# Mutations in a minibinder against a DUF2188 domain-containing protein

Target, a DUF2188 domain-containing protein from Bacteroidota (possibly one domain of it): MPWYNGDYPPSYKNQPKYLRDKATEIANEVLKTTGNEGEAIATGLKQARKHFEHHPEEIPKNEK

Starting minibinder, 94 residues: HNGSSRSNVFYSEFKDKNGRQKALFILLIEKNGIRTLTVVMIDEKTKKEIARFTFIPSSAEELKREVRKQRAQETDPYIREQLTDTLDFIDENQ

Predicted starting complex, target first:
């Protein structure tokens, strides 16, 4: 089930908002393509973390 | 992701030559011995899908040829590296 309009996988609830938002974006596309919710959730978070490791300037200062 | 399927997903963001932020997904999915390659491009400002390509090869060699074709069209060094990693993954899982 895709997560729109500010929704997110429940397992992301304790992640910082910037990470949760990016992870949800990635998870939605993986879910759309693979149909596998568990894989989409895990991949979304993994790839979002990788993104911000390579682009730390995109992390909001008030959330570091 | 049960024991009958596997996937490898690469995600990257880049700016195109006009400064527009894009996201690229490269998804290699194996289900029941059938591999598919899906490439998706998203406009990150609008979050809309710009392009989607799905290729269902008849062999590992056909899959590798398609990945090489996509890499040849790509100019971003980071995305080219992800496509190279995809080729390595295909070789390791033949």

The target site is largely helical. Its uncharged residues I26, V30, T33, T34, T43 and Q47 lie alongside the charged K22, E25, E29, K32 and E39, and the starting binder meets them mainly with its β-strands. All structures and effects described here, whether gains, losses or ties, are computed rather than measured. Each design is compared with the baseline, the best design up to that point.

## 1. L27F

L27F has a strongly positive predicted effect and becomes the baseline. On binder strand 2, leucine rests against target T33, whereas phenylalanine also reaches E29, V30 and T34. The larger ring probably covers this stretch of helix more completely.

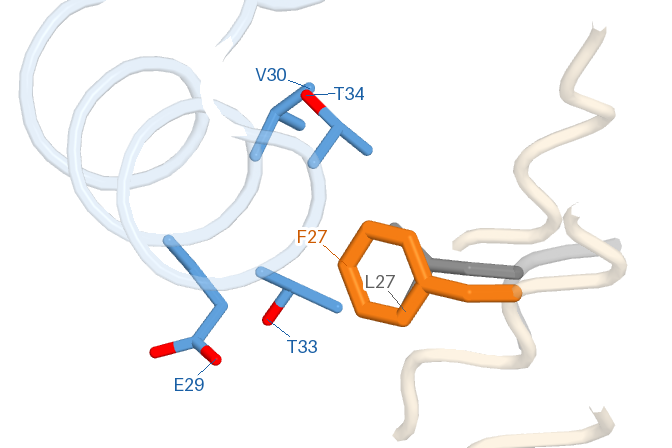
L27F with target E29, V30, T33 and T34, showing the old side chain in gray, the new in orange and target residues in blue. These views use one predicted model apiece and draw its polar contacts as dashes; only those that persist from model to model count as bonds in the text.

## 2. V40Y

For V40Y, the predicted effect is strongly negative, so valine stays. This strand 3 residue only grazes target E29 and T33. Tyrosine hydrogen-bonds to E29, but binder F27 loses its contact there and binder E44 loses its salt bridge to target K22, suggesting that the added bulk disturbs the fit.

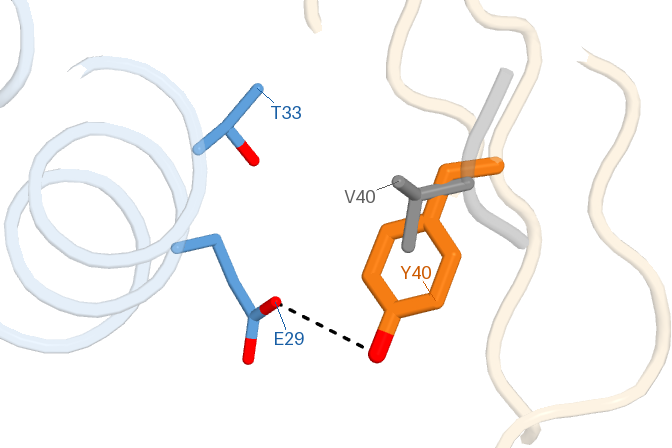
V40Y beside target E29 and T33.

## 3. E49H

The predicted effect of E49H is negative, and the mutation is dropped. On strand 4, histidine trades a salt bridge with target K32 for a hydrogen bond to target E29. The charge pair appears to be worth more, even though glutamate sits near the like-charged E29.

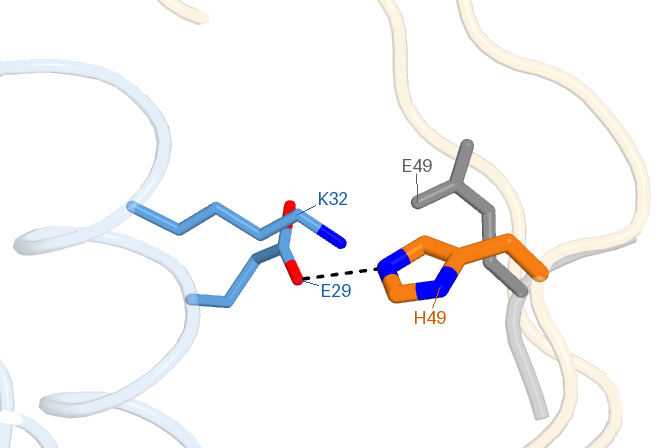
E49H with target E29 and K32.

## 4. F27L/K69E

F27L/K69E gives a large negative predicted effect and is discarded. No reliable binding arrangement emerges. F27L undoes the earlier gain around target V30 and T34, which could explain the decline. Binder K69, in helix 1, has no consistent target contact, and its share is unclear.

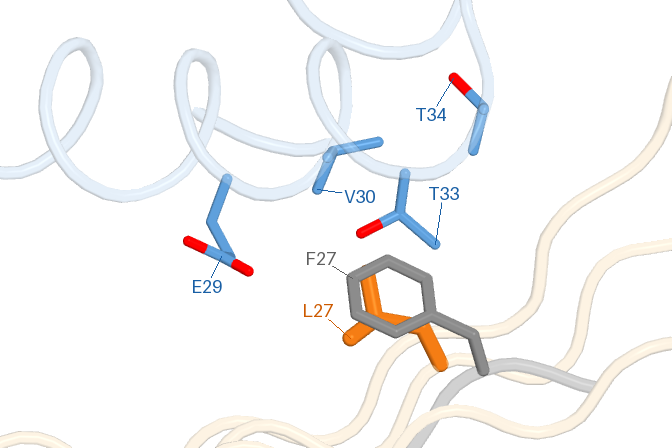
The F27L mutation near target E29, V30, T33 and T34.

## 5. I42R/E44R

Together, I42R/E44R have a positive predicted effect, and both enter the baseline. On strand 3, R42 keeps isoleucine's packing against target E29 and adds a salt bridge to it. In a binder loop, position 44 switches its salt bridge from target K22 to E25, which binder K47 releases. Pairing with these glutamates seems to outweigh repulsion from target K22 and K32, though neither mutation can be credited alone.

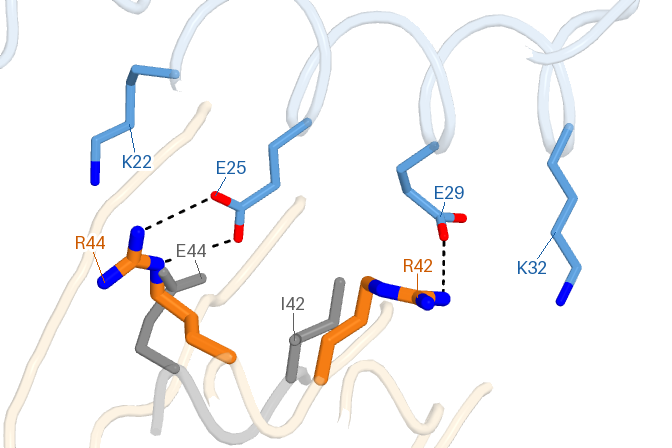
I42R/E44R facing target K22, E25, E29 and K32.

## 6. F27L

On its own, F27L has a strongly negative predicted effect, and F27 is retained. Leucine still touches target V30 and T33 but no longer E29 or T34, and binder R42 stops packing against E29. Binder I29 picks up target T34, apparently too little to replace the ring.

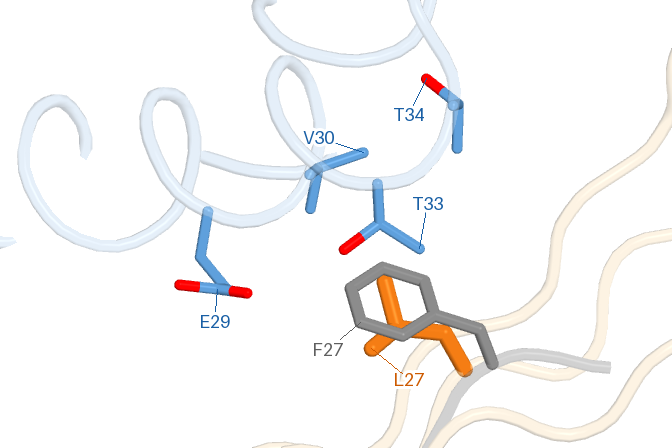
F27L against target E29, V30, T33 and T34.

## 7. E13L

With E13L the predicted effect is strongly negative, leaving the baseline unchanged. On strand 1, E13 forms a salt bridge with target K22 and lies against H51. The leucine design cannot be placed with confidence, so the charge pair may help position the binder despite nearby target E58.

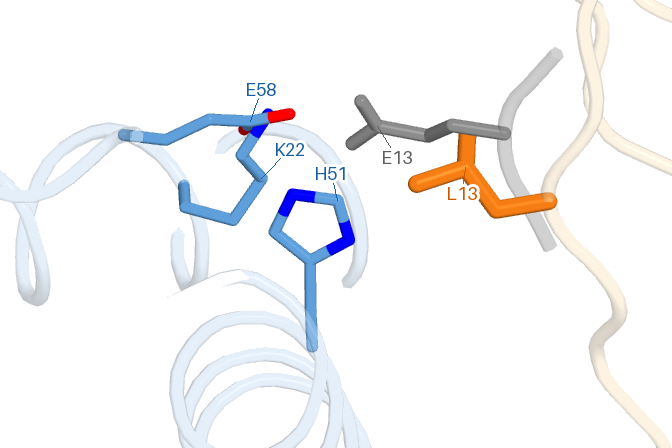
E13L overlaid on the earlier design's pose, with target K22, H51 and E58.

## 8. F10H

The predicted effect of F10H is roughly neutral, and it is not carried forward. Neither side chain at this strand 1 position holds a consistent contact with the target, which fits the result.

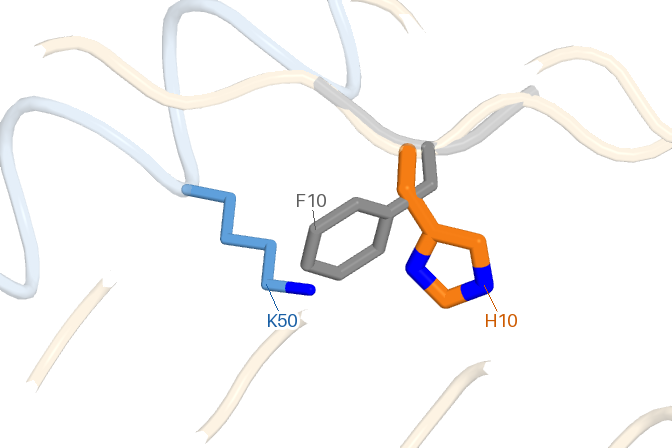
F10H shown with target K50.

## 9. Y11K

Y11K is rejected, with a strongly negative predicted effect. On strand 1, tyrosine packs against target I26 and Q47, while the lysine design yields no dependable pose. A flexible, charged chain is probably a poor substitute for a ring over the nonpolar I26.

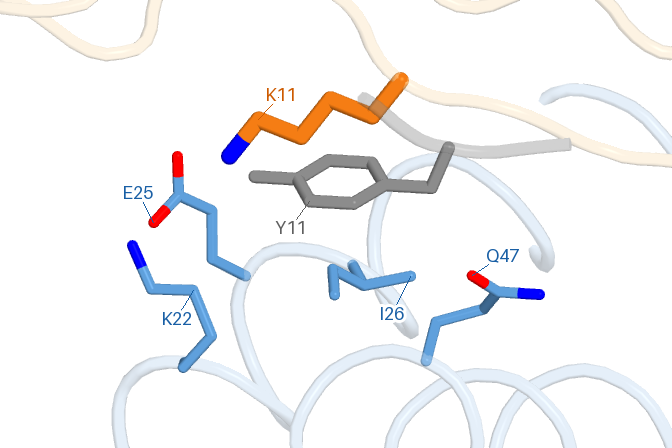
Y11K superimposed on the earlier design's pose, with target K22, E25, I26 and Q47.

## 10. Q82N

Q82N has a positive predicted effect and joins the baseline. In helix 2, glutamine makes no lasting target contact, but the shorter asparagine hydrogen-bonds to target K50. Binder Y78 also engages target H54 and H55, and binder Y11 gains a backbone hydrogen bond to target Q47, while binder V40 leaves target E29. The benefit may come partly from this wider adjustment.

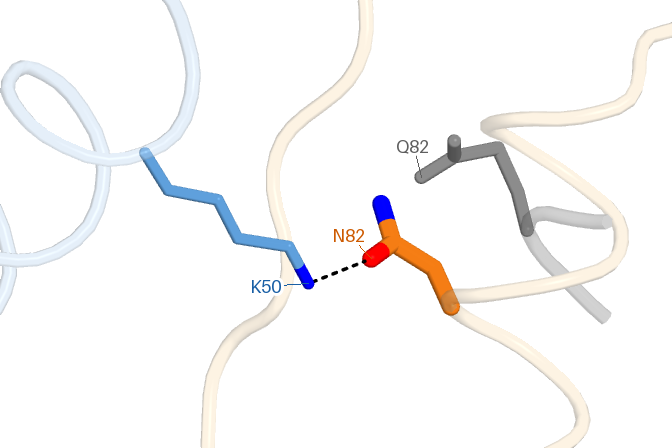
Q82N and target K50, with the old binder overlaid on the new pose.

## 11. Y78E

For Y78E the predicted effect is positive, and the baseline takes it up. Tyrosine, in helix 2, lies against target H54 and H55 and hydrogen-bonds to the H54 backbone. Glutamate replaces all this with a hydrogen bond to H55. A carboxylate may suit histidine well, but the contacts alone do not explain the gain.

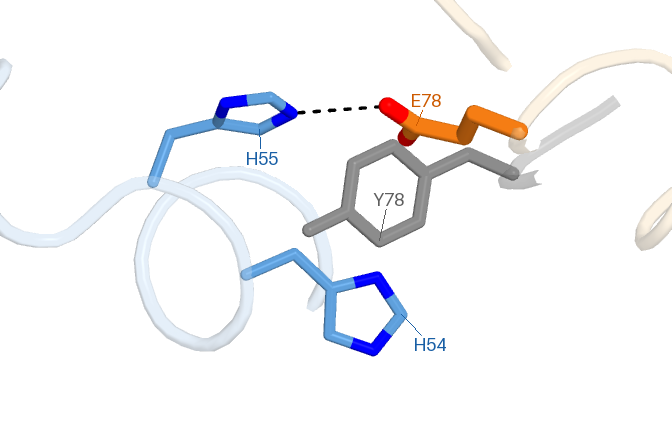
Y78E next to target H54 and H55.

## 12. R42F

R42F produces a negative predicted effect, so arginine remains. Phenylalanine on strand 3 packs against target E25, giving up the packing and salt bridge with E29. Binder N82 also loses its bond to target K50. This acidic patch seems to prefer a positive partner to a ring.

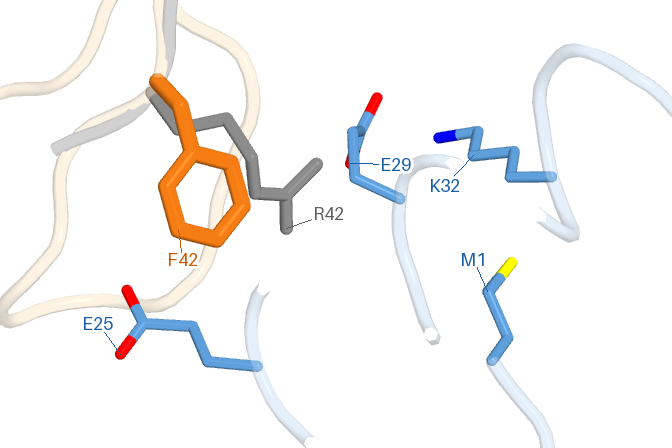
R42F among target M1, E25, E29 and K32.

## 13. F27N

The predicted effect of F27N is strongly negative, and the baseline stands. Of the ring's contacts, asparagine keeps only target T33. Binder S7 loses its hydrogen bond to target E39, and binder R52 its salt bridge to target E29, although binder E81 gains a bond to target H54. A small polar group probably leaves the patch underfilled.

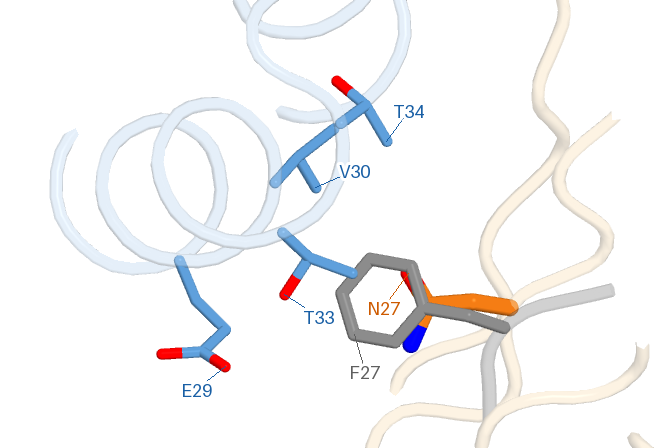
F27N with target E29, V30, T33 and T34.

## 14. R52E

R52E has a strongly negative predicted effect and is set aside. From strand 4, arginine forms a salt bridge with target E29 and a hydrogen bond with T33. Glutamate keeps neither and is probably repelled by E29, against which binder R42 also stops packing.

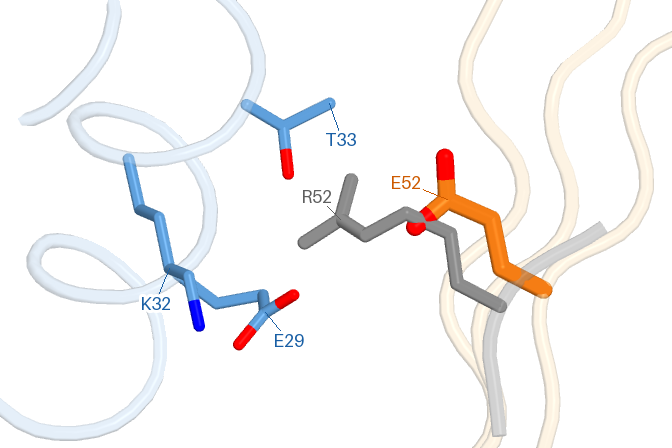
R52E near target E29, K32 and T33.

## 15. R6M/F10W

For R6M/F10W the predicted effect is strongly negative, and neither mutation is kept. Both strand 1 positions are peripheral: binder R6 brushes target E39, and binder F10 now skims target Q47 and K50. Of these light contacts, only that with Q47 survives. Hydrogen bonds from binder Y11 to target Q47 and from binder E78 to target H55 also disappear. The binder may shift, but which mutation is responsible is unresolved.

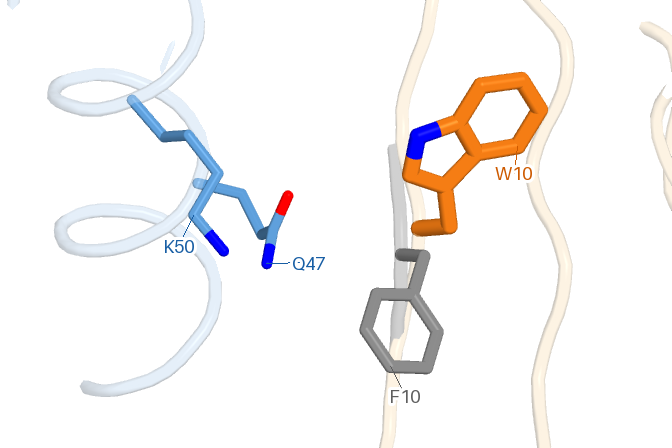
The F10W mutation with target Q47 and K50.

## 16. Y11A

Y11A brings a large negative predicted effect, so tyrosine stays. Alanine retains contact with target I26 and the backbone hydrogen bond to Q47, but loses the packing against K22 and Q47. The salt bridge from binder E49 to target K32 also goes. The ring's broad surface thus appears to matter beyond the backbone bond.

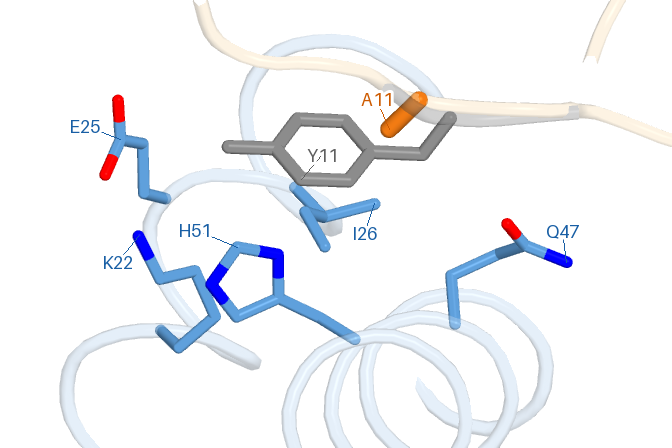
Y11A among target K22, E25, I26, Q47 and H51.

## 17. F27L

Applied to the current baseline, F27L has a negative predicted effect and is not adopted. Leucine reaches only target T33, and binder R42 again loses its packing against target E29. The penalty is milder than in design 6, for reasons the contacts do not reveal.

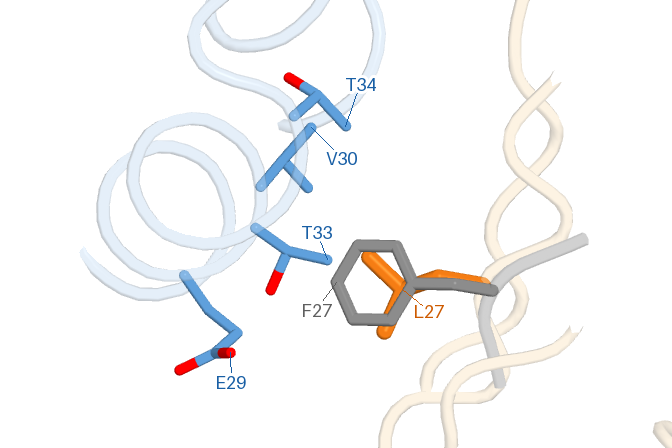
F27L beside target E29, V30, T33 and T34.

## 18. R52P

The predicted effect of R52P is strongly negative, and arginine is kept. Proline loses the links to target E29 and T33, as glutamate does, while binder I29 gains contact with target T34. Lacking a backbone NH, proline may also distort strand 4.

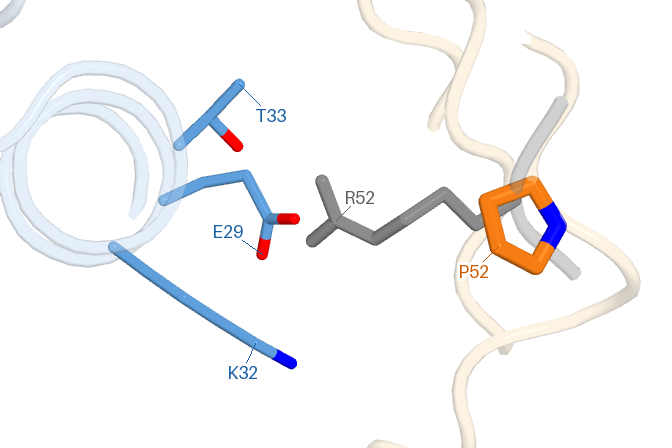
R52P with target E29, K32 and T33.

## 19. F25N/F27D

F25N/F27D has a strongly negative predicted effect and is discarded. The strand 2 rings together cover target I26, E29, V30, T33 and T34, and without them the binder's placement is uncertain. Lost nonpolar surface and an acid near target E29 are plausible causes, though this design cannot separate the mutations.

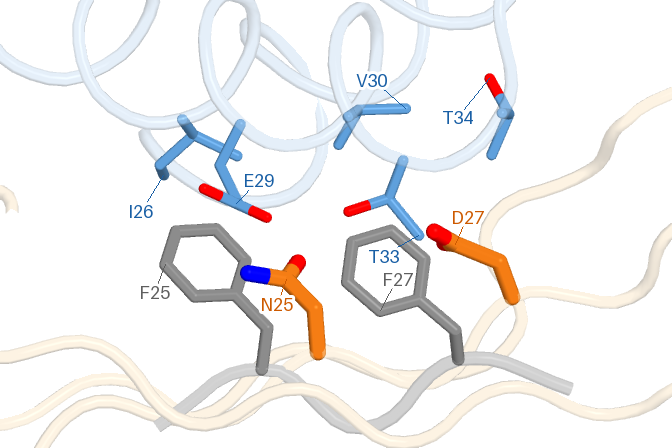
F25N/F27D overlaid on the earlier design's pose, with target I26, E29, V30, T33 and T34.

## The final design and what the target favors

Design 11 is the best overall, carrying L27F/I42R/E44R/Y78E/Q82N. Its predicted effect relative to the start is strongly positive, and its interface is modelled with confidence.

Final sequence: HNGSSRSNVFYSEFKDKNGRQKALFIFLIEKNGIRTLTVVMRDRKTKKEIARFTFIPSSAEELKREVRKQRAQETDPEIRENLTDTLDFIDENQ

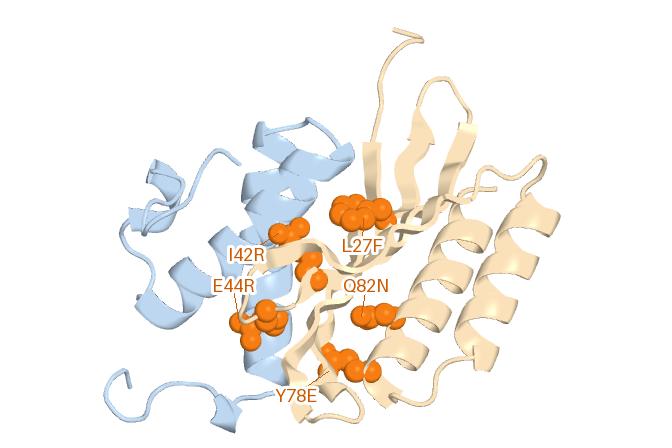
The final complex, with the target in pale blue, the binder in pale orange and side chains that differ from the start as orange spheres.

The predictions favor an aromatic center on the binder: F27 over target E29, V30, T33 and T34, and Y11 over target K22, I26 and Q47. Binder F25 adds packing but is never changed alone, while the unvaried S7 and V9 hydrogen-bond to target E39 and Q47, respectively.

Around this center, they favor complementary charges. Binder R42 and R52 pair with target E29, binder R44 with target E25, and binder E13 and E49 with target K22 and K32. In binder helix 2, the polar E78 and N82 suit target H55 and K50.

The predictions disfavor smaller or non-aromatic side chains at binder positions 11 and 27, a bulky tyrosine at 40, the R6M/F10W combination, and loss of the salt-bridging charges at 13, 42, 49 and 52.